# Design review: a minibinder for glycine cleavage system H protein

The target was glycine cleavage system H protein.

Target sequence: MEFPKNLRYSEEHEWVRVEGNKAYIGITSFAQAELGDIVFVELPEVGATIQQDEPFGSVESVKTVSELYAPVTGKVVEVNGELEDAPELVNSSPYEQAWMIVVELSDTAELDKLMDADKYEAMVKE

Starting binder sequence: SFHFSPKIRKALDTFLYILRYRKENGIEIDPEELANTLFRFLRQAGVSDIDAVEIQFEFLNELIEEGELVDEVREIIEKVKELKAEVEAQ

Folding the sequences together gives this model.
């Protein structure tokens, strides 16, 4: 199972791609595989603030509802509007088309708490 | 009308897909969870809290009239009645 090397990962299966002072956030290929078919995604509005380790949204699969936990603290500056109409992109393109939110980072030191791809892969294999 | 918008129809179809999937695959159908799920789907489709509850009753009663998943749907309706009381208390 693929875990891009350029991303950081949380224990709750969110990935982070840092671009300057901004971070793209989504869920991993492992998370979407465990959830099954994603049918609904609930995300915060632009302008909301999210806090590391607190819920920021949810995903609904055919099996269950799962909360999304913020891997970093920041202000939401973009929300992926495609996921309202095409939530299945979370299954088919979790790292490319199905980024969920973009945040403006409040504290870049929080990135040091996240795992690299090798550590994350070791965690999900356990 | 608002009840027949493409977004509302998609919300209802998605809910029914979940309900059928869980029944077919032996996954627990928790009436409170499903009532809240349909409510959230309708809210995302742009429906007010009060209208969302009314649409839930209309749709779920149609399922009963069609004879589909009647026992499960009746339990969900009971939870929608509780949700209605909460919405009206606000």
């Amino acid at each position: 199972m693929e875990f891009p090397k350029n991303l950081r990962y949380s224990e709750e299966h969110e990935w982070v791609r840092v671009e300057g002072n901004k971070a793209y956030i989504g869920i991993t290929s492992f998370a979407q595989a465990e959830l099954g078919d994603i049918v609904f995604v609930e995300l915060p509005e632009v302008g909301a603030t999210i806090q590391q380790d607190e819920p920021f949204g949810s995903v609904e699969s055919v099996k269950t509802v799962s909360e999304l936990y913020a891997p970093v603290t920041g202000k939401v500056v973009e929300v992926n509007g495609e996921l309202e109409d095409a939530p299945e992109l979370v299954n088919s393109s979790p790292y490319e088309q199905a980024w969920m939110i973009v945040v403006e980072l409040s504290d870049t030191a929080e990135l040091d708490k996240l795992m690299d791809a090798d550590k994350y892969e070791a965690m999900v294999k356990e | 009308s608002f009840h027949f918008s493409p977004k509302i129809r998609k919300a209802l179809d998605t809910f029914l897909y979940i309900l059928r999937y869980r029944k077919e695959n032996g996954i627990e159908i928790d009436p409170e969870e499903l009532a809240n799920t349909l409510f959230r789907f309708l809210r995302q489709a742009g429906v007010s809290d009060i209208d969302a509850v009314e649409i839930q009753f209309e749709f779920l009663n149609e399922l009963i009239e069609e004879g589909e998943l009647v026992d499960e749907v009746r339990e969900i309706i009971e939870k929608v009645k509780e949700l209605k009381a909460e919405v009206e208390a606000q």

Every structure and every effect on binding described here was computed, and none was measured in an experiment.

## 1. L34S and F41M

The first variant carried two replacements in the binder's second helix. L34 had no regular contact with the target, while F41 lay against target F40 and E60.

After L34S and F41M, the predicted interface was plausibly more stable, and this variant became the template, the design on which further replacements were made. S34 stayed clear of the target, and M41 touched target F40 but not E60. Binder R22 also moved a backbone hydrogen bond from target K63 to S61. Methionine could evidently preserve the nonpolar contact with F40, but the gain could not be assigned to either replacement.

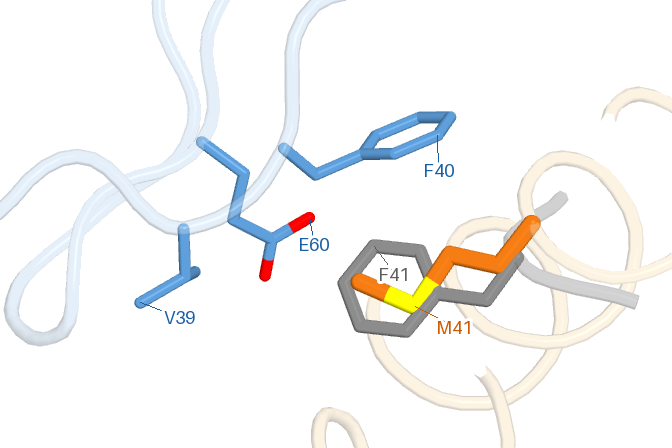
F41M beside target V39, F40 and E60, with the old side chain in gray, the new one in orange and the target's residues in blue. Here and below, any dashes link polar atoms that lie close in one sampled model; the description keeps to bonds found in a majority of the models.

## 2. E33Q and E66A

Binder E33, in the second helix, rested on target V65 and held its negative charge close to that of target E60. E66, in the binder's third helix, made no lasting contact.

Modelled in complex with the target, the variant seemed a stronger binder, and both replacements were carried forward. Q33 kept the V65 contact without the like-charge pairing, and A66 remained outside the interface. Glutamine is close to glutamate in shape but neutral, so relief of repulsion was a reasonable explanation, although E33Q was not tested apart from E66A.

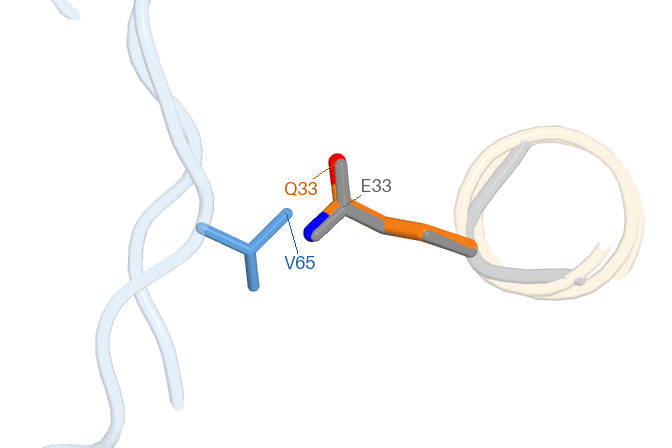
The binder's E33Q replacement next to target V65.

## 3. R40H and Q44W

Both positions lay in the binder's second helix. R40 touched target F40 and formed a salt bridge with target E42, against which it also lay. Q44 contacted target F40 and E84 and hydrogen-bonded to the backbone of target V41.

According to the prediction, the variant bound far worse than the template, and it was set aside. It could not be placed reliably on the target, so its contacts were unknown. Histidine lacks arginine's reach and dependable charge, and tryptophan puts a bulky ring in place of a slender amide. Either change might have disrupted the fit around target F40.

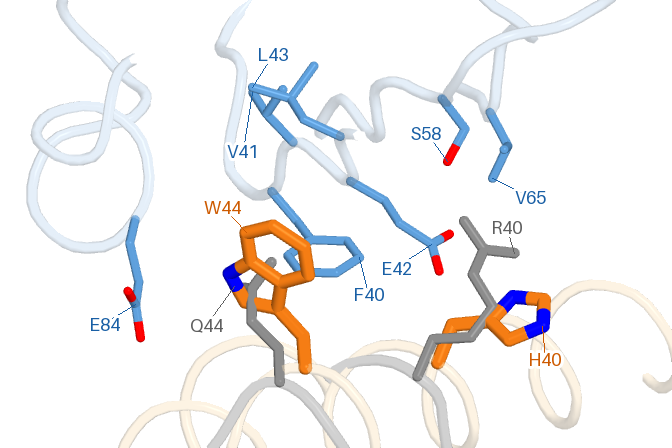
Q44W and R40H among target residues including F40, V41, E42 and E84.

## 4. T37S

T37, in the binder's second helix, pressed against target E60 and formed a hydrogen bond with it.

Assessed computationally, the T37S variant outperformed the template and took its place. S37 retained the hydrogen bond without the additional packing. Serine keeps threonine's hydroxyl and lacks its methyl group, which suggested that the hydroxyl was the useful part and that the methyl had crowded the target's glutamate.

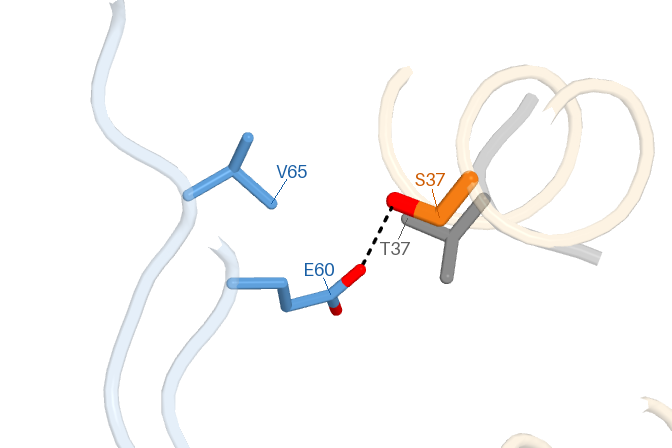
T37S shown with target E60 and V65.

## 5. E75K

This replacement reversed a charge in the binder's fourth helix, where E75 had no persistent contact with the target.

For E75K, the model expected binding to hold, and the template was left unchanged. K75 did not engage the target either. Although the target's binding surface carried several acidic residues, the added positive charge was probably too remote to benefit from them.

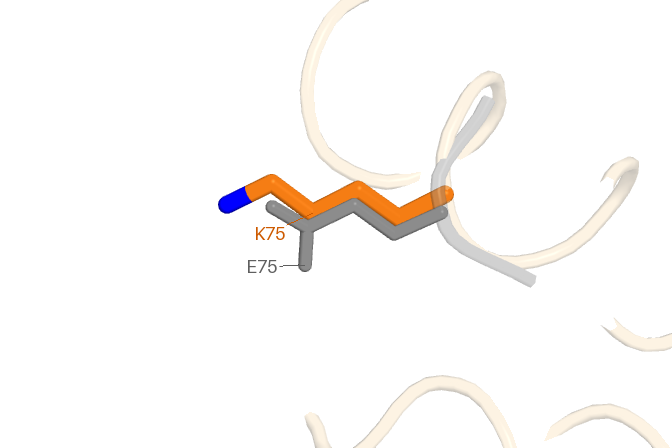
E75K on the binder, with no target residue near enough to appear.

## 6. D13G and F15M

D13 and F15 both belonged to the binder's first helix, and neither was in regular contact with the target.

The variant was predicted to show binding roughly on par with the template and was not retained. G13 and M15 likewise stayed out of the interface. Glycine generally weakens a helix, and losing an aromatic ring can loosen a fold, but no such cost was apparent in the predicted binding.

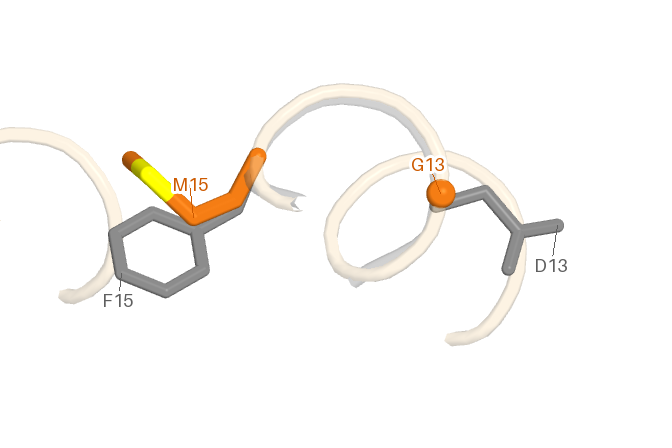
D13G and F15M on the binder, with no target residue within drawing range.

## 7. N25E

Binder N25, late in the first helix, had no stable partner on the target.

With N25E, the modelled interface was plausibly as stable as before, and the template kept its asparagine. E25 found no partner either. An extra negative charge seemed tolerable at a position that did not engage the target.

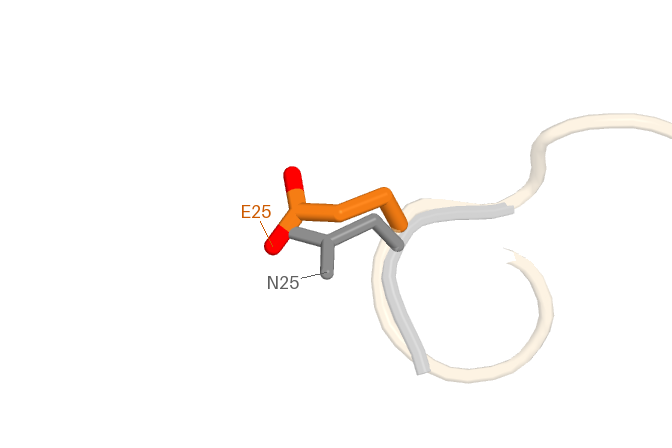
The binder's N25E replacement, with no target residue close enough to show.

## 8. Q33E and M41F

This variant restored two starting residues in the binder's second helix. In the template, Q33 lay against target V65 and M41 against target F40.

In the modelled complex, the variant seemed little different as a binder, so the template stood. E33 still touched V65, while F41 reached both F40 and E60 of the target. A benefit from the ring might have offset a cost from the returning charge, but the result was also consistent with neither replacement mattering much.

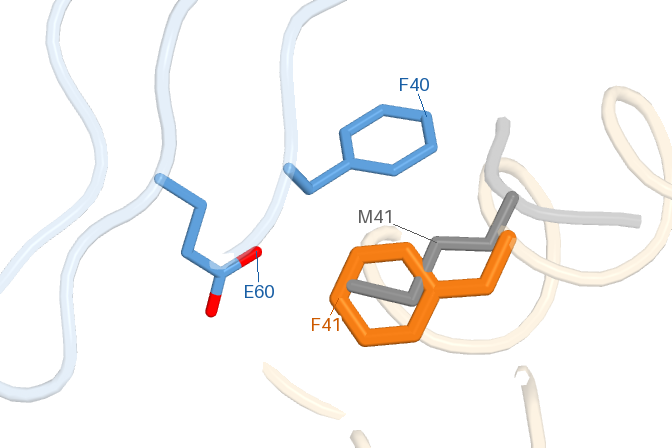
M41F alongside target F40 and E60.

## 9. M41F and E54D

Here M41F was paired with a shortening of E54 in the binder's third helix. M41 touched target F40, and E54 had no consistent contact.

The prediction had this variant binding better than the template, and both replacements were adopted. F41 again spanned target F40 and E60, while D54 remained out of contact. Binder K7 lost its salt bridge to target E84, and binder R40 stopped lying against target E42 but kept that salt bridge.

The broader contact of phenylalanine may have helped when position 33 was neutral. However, a contribution from E54D could not be excluded, and the first variant had improved while losing this same ring, so the advantage over methionine remained uncertain.

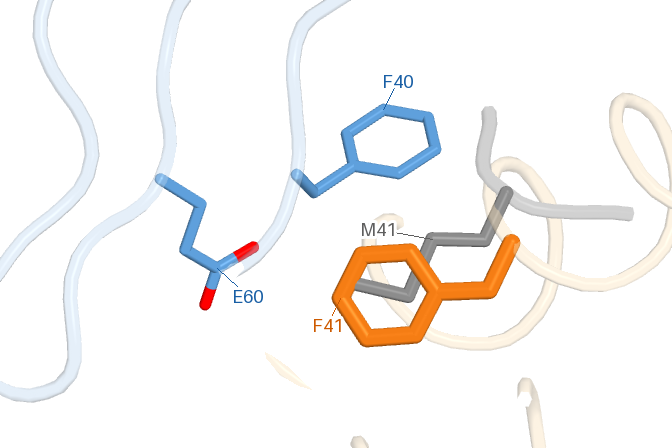
The M41F replacement with target F40 and E60 nearby.

## 10. K10I and R40F

K10, in the binder's first helix, hydrogen-bonded to the backbone of target D85. Binder R40 lay against target F40 and paired with the charge of target E42.

For K10I with R40F, the model expected binding to fall steeply, and the template was kept. I10 made no lasting contact. The binder's new phenylalanine still touched target F40 but could not form the salt bridge. Nonpolar contact apparently did not compensate for the lost polar interactions, though the share due to each position was unresolved.

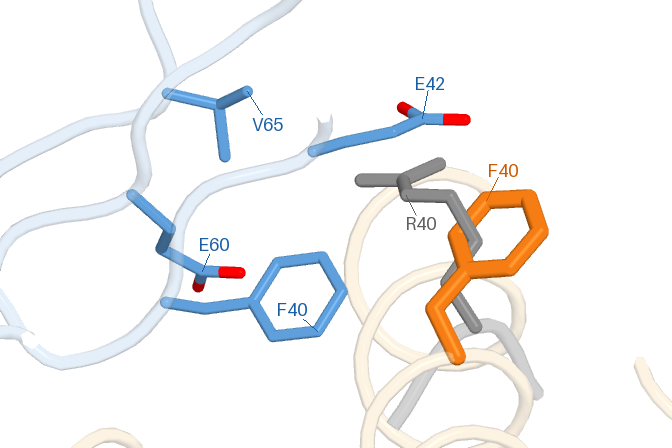
The binder's R40F replacement with target F40, E42, E60 and V65.

## 11. K10Y and Y17I

Both replacements fell in the binder's first helix, where K10 bonded to the backbone of target D85 and Y17 rested on target V62.

On the prediction, this variant would presumably bind more weakly than the template, and it was dropped. Y10 only grazed target E84, D85 and P87, without the hydrogen bond, and I17 no longer held contact with V62. Binder R40 gained a salt bridge to target E60. The decline could have reflected the loss of lysine's flexible donor, the shorter reach of isoleucine, or both.

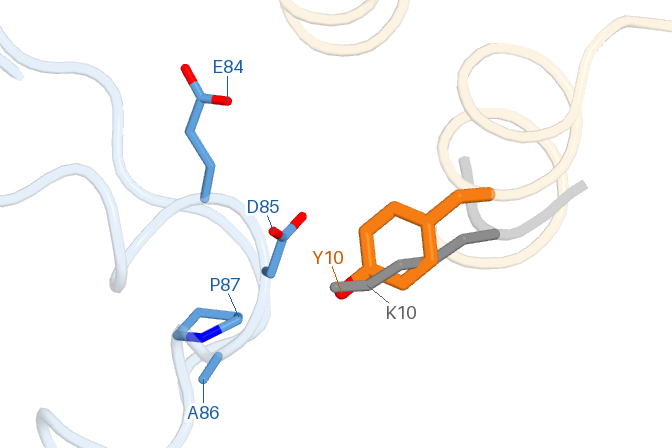
K10Y near target E84, D85, A86 and P87.

## 12. Q33K and F41R

This variant put two positive charges into the binder's second helix. Q33 had touched target V65, and F41 had covered target F40 and E60.

The computed interface after Q33K and F41R was plausibly far less stable, and neither replacement was kept. No dependable bound arrangement emerged from which to read contacts. One possibility was that arginine suited the nonpolar site at target F40 poorly. Another was that the new charges repelled binder R22 and R40. Adding basic residues near an acidic patch was, in any case, not enough.

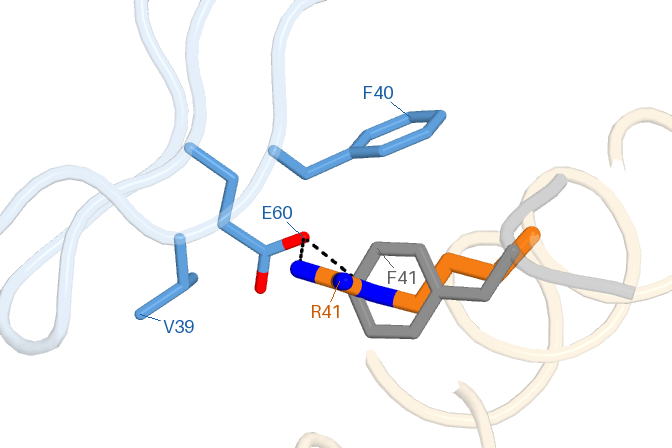
F41R shown with target V39, F40 and E60.

## 13. S37R

Binder S37, in the second helix, formed a hydrogen bond with target E60.

Modelled with the target, the S37R variant appeared to be a much weaker binder, and serine stayed in the template. R37 lay against E60 and formed a salt bridge with it, and binder R40 gained a bridge to E60 too. Binder R22, however, lost its own bridge to E60 and shifted a backbone hydrogen bond from target S61 to K63, while binder I27 lost contact with K63. The long arginine seemed to have displaced R22 from a more favorable arrangement than the new salt bridges could supply.

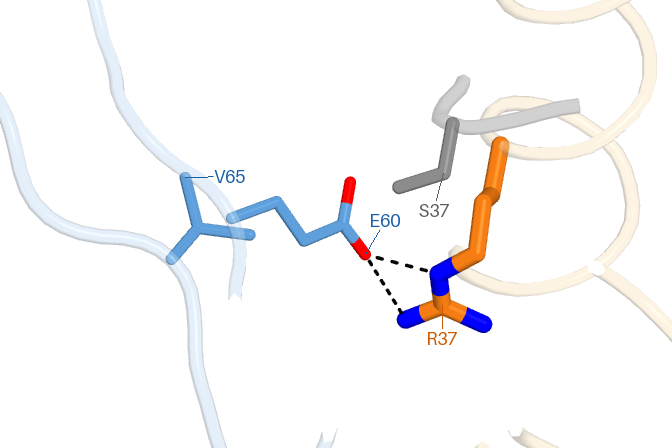
S37R beside target E60 and V65.

## 14. R22E

R22, in the binder's first helix, formed a salt bridge with target E60 and hydrogen bonds to the backbone of target S61 and V62.

According to the prediction, R22E bound far worse than the template, and it was discarded. E22 merely brushed V62. Binder I27 came away from target K63, while binder Y17 picked up a contact with target V39. Glutamate cannot donate hydrogen bonds as arginine does and carries the same charge as E60, which probably explained why this single replacement cost so much.

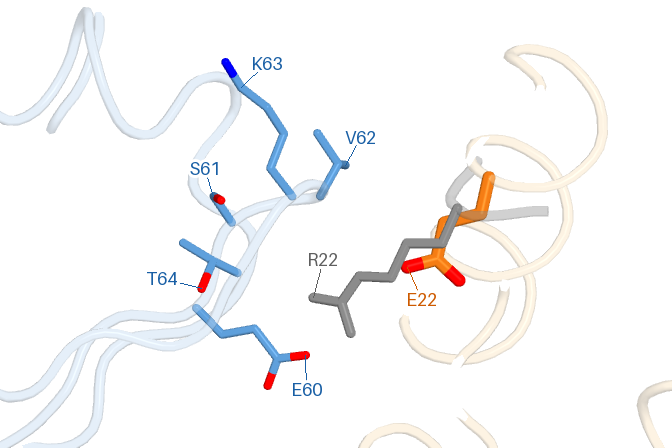
R22E with the target stretch from E60 to T64.

## 15. S37H and F41D

In the binder's second helix, S37 hydrogen-bonded to target E60, and F41 sat against target F40 and E60.

In the computed assessment, the variant underperformed the template by a wide margin and was not adopted. H37 touched E60 and kept a hydrogen bond to it, but D41 scarcely reached target F40. Binder R22 lost its salt bridge to E60 as binder R40 gained one. Binder Q33 also left target V65, and binder Q44 lost its bond to the backbone of target V41.

Aspartate removed a nonpolar surface and brought a negative charge toward E60, while histidine may have displaced R22 much as arginine seemed to. The two effects could not be separated.

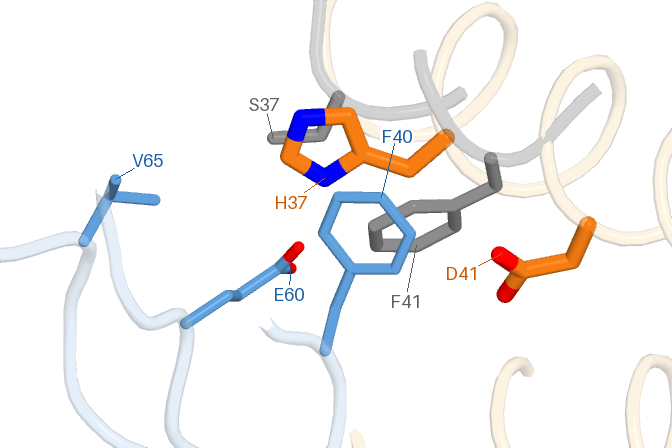
S37H and F41D with target F40, E60 and V65.

## 16. S37A

This replacement removed the hydroxyl through which binder S37 bonded to target E60.

For S37A, the model expected binding to drop sharply, and the template was unchanged. A37 made only marginal contact with E60, and binder I27 lost its contact with target K63. New contacts from binder Y17 to target V39 and from binder R40 to E60 did not make up the difference. Taken with the threonine, arginine and histidine results, this suggested that position 37 needed both small size and a hydrogen-bond donor.

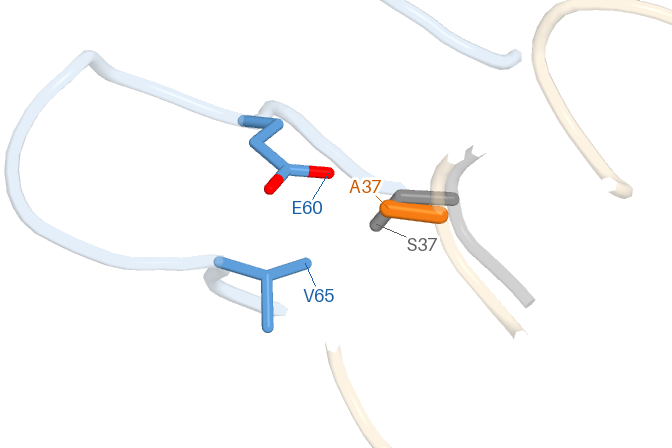
S37A next to target E60 and V65.

## 17. V87I

V87, near the end of the binder's fourth helix, had no sustained contact with the target.

The V87I variant was expected to bind about as well as the template and was not carried forward. I87 also stayed clear of the target. A small addition of nonpolar bulk so far from the interface presumably left the binding surface undisturbed.

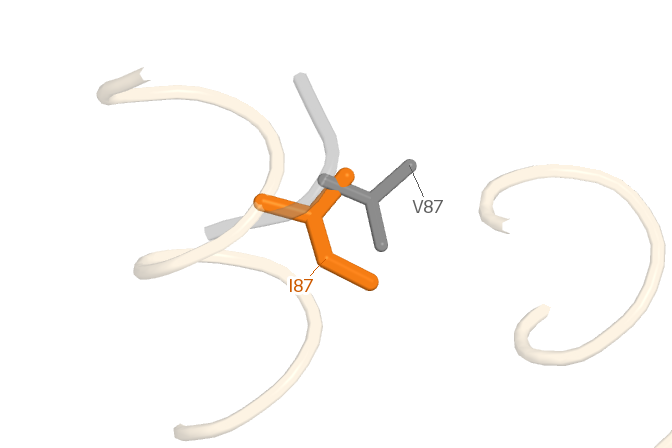
V87I on the binder, with no target residue near enough to be included.

## 18. Y21M and R40P

Y21, in the binder's first helix, leaned on target V62. R40, in the second, touched target F40 and formed a salt bridge with target E42.

After Y21M and R40P, the predicted interface was plausibly much less stable, and the template was retained. The binder's position on the target was too uncertain to assign contacts. Proline was the likelier cause, since it removes the charge and interrupts the backbone hydrogen bonding of a helix, but losing the ring at position 21 could also have contributed.

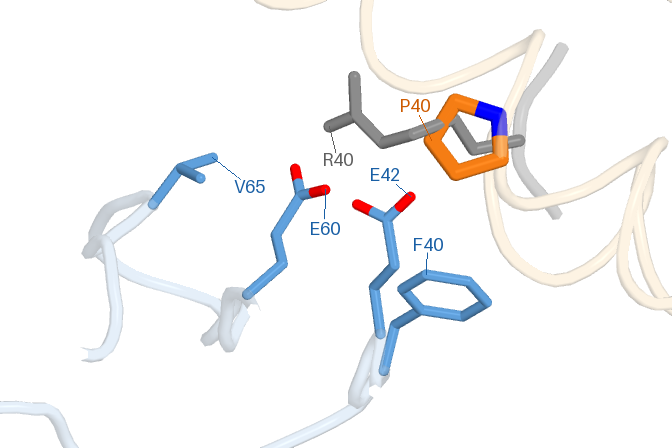
R40P shown with target F40, E42, E60 and V65.

## 19. R22N and S37H

Both binder residues engaged target E60, R22 through a salt bridge from the first helix and S37 through a hydrogen bond from the second. R22 also bonded to the backbone of target S61 and V62.

Modelled in complex, the variant seemed a far weaker binder and was rejected. It yielded no trustworthy binding geometry. Asparagine lacks the length and charge of arginine, and histidine is much larger than serine, so the pair probably disturbed the contacts around E60 from both helices.

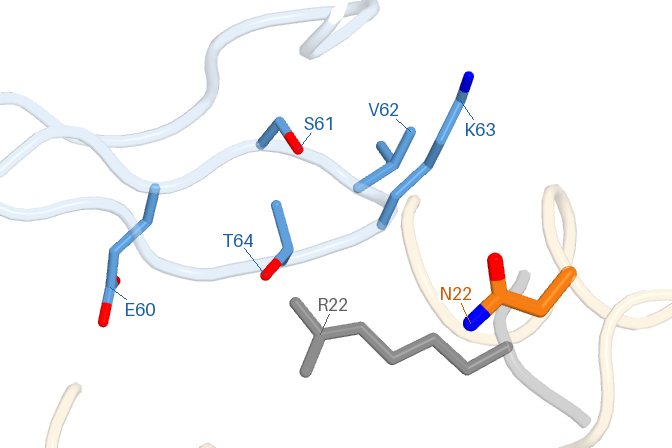
R22N alongside target E60, S61, V62, K63 and T64.

## The resulting design

The best design overall was the template established by variant 9, which was predicted to bind far better than the starting binder. It carried E33Q, L34S, T37S, E54D and E66A, with position 41 back at phenylalanine. Among these replacements, only T37S was tested alone. Positions 34, 54 and 66 had no regular target contact, so the contacts did not explain any part they played.

Final binder sequence: SFHFSPKIRKALDTFLYILRYRKENGIEIDPEQSANSLFRFLRQAGVSDIDAVDIQFEFLNELIEAGELVDEVREIIEKVKELKAEVEAQ

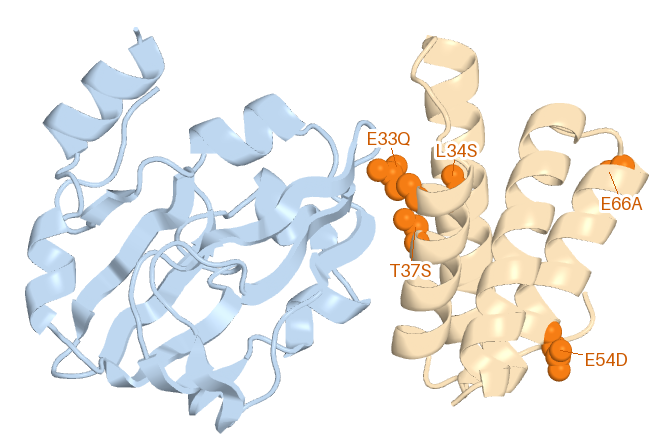
The whole final complex, with the target in pale blue, the binder in pale orange and the side chains that differ from the start as orange spheres.

## What the target wanted from a binder

The predictions most clearly favored a precise polar arrangement around target E60. Binder position 22 called for a long, positively charged donor, arginine, that reached both E60 and the backbone of target S61 and V62. Position 37 called for a small hydroxyl, with serine ahead of threonine and far ahead of alanine or arginine.

Around target F40, the evidence came from paired replacements and was less specific. It favored a large nonpolar side chain at binder position 41, either phenylalanine or methionine, along with arginine at 40 to pair with target E42 and glutamine at 44 to bond to the backbone of target V41. Paired replacements also supported neutral glutamine at binder position 33 against target V65, lysine at 10 for the backbone of target D85, and tyrosines at 17 and 21 against target V62. Binder T14 and I18 on target V39, and binder I27 on target K63, completed the interface but were never varied.

The predictions disfavored a negative charge at binder position 22 and either bulk or loss of the hydroxyl at 37. Variants that put a charge at 41 or replaced R40 also fared very poorly, while those confined to positions outside the interface changed little. A new salt bridge to target E60 was no sign of improvement in itself, and the favored designs kept binder R22 and S37 on that residue together.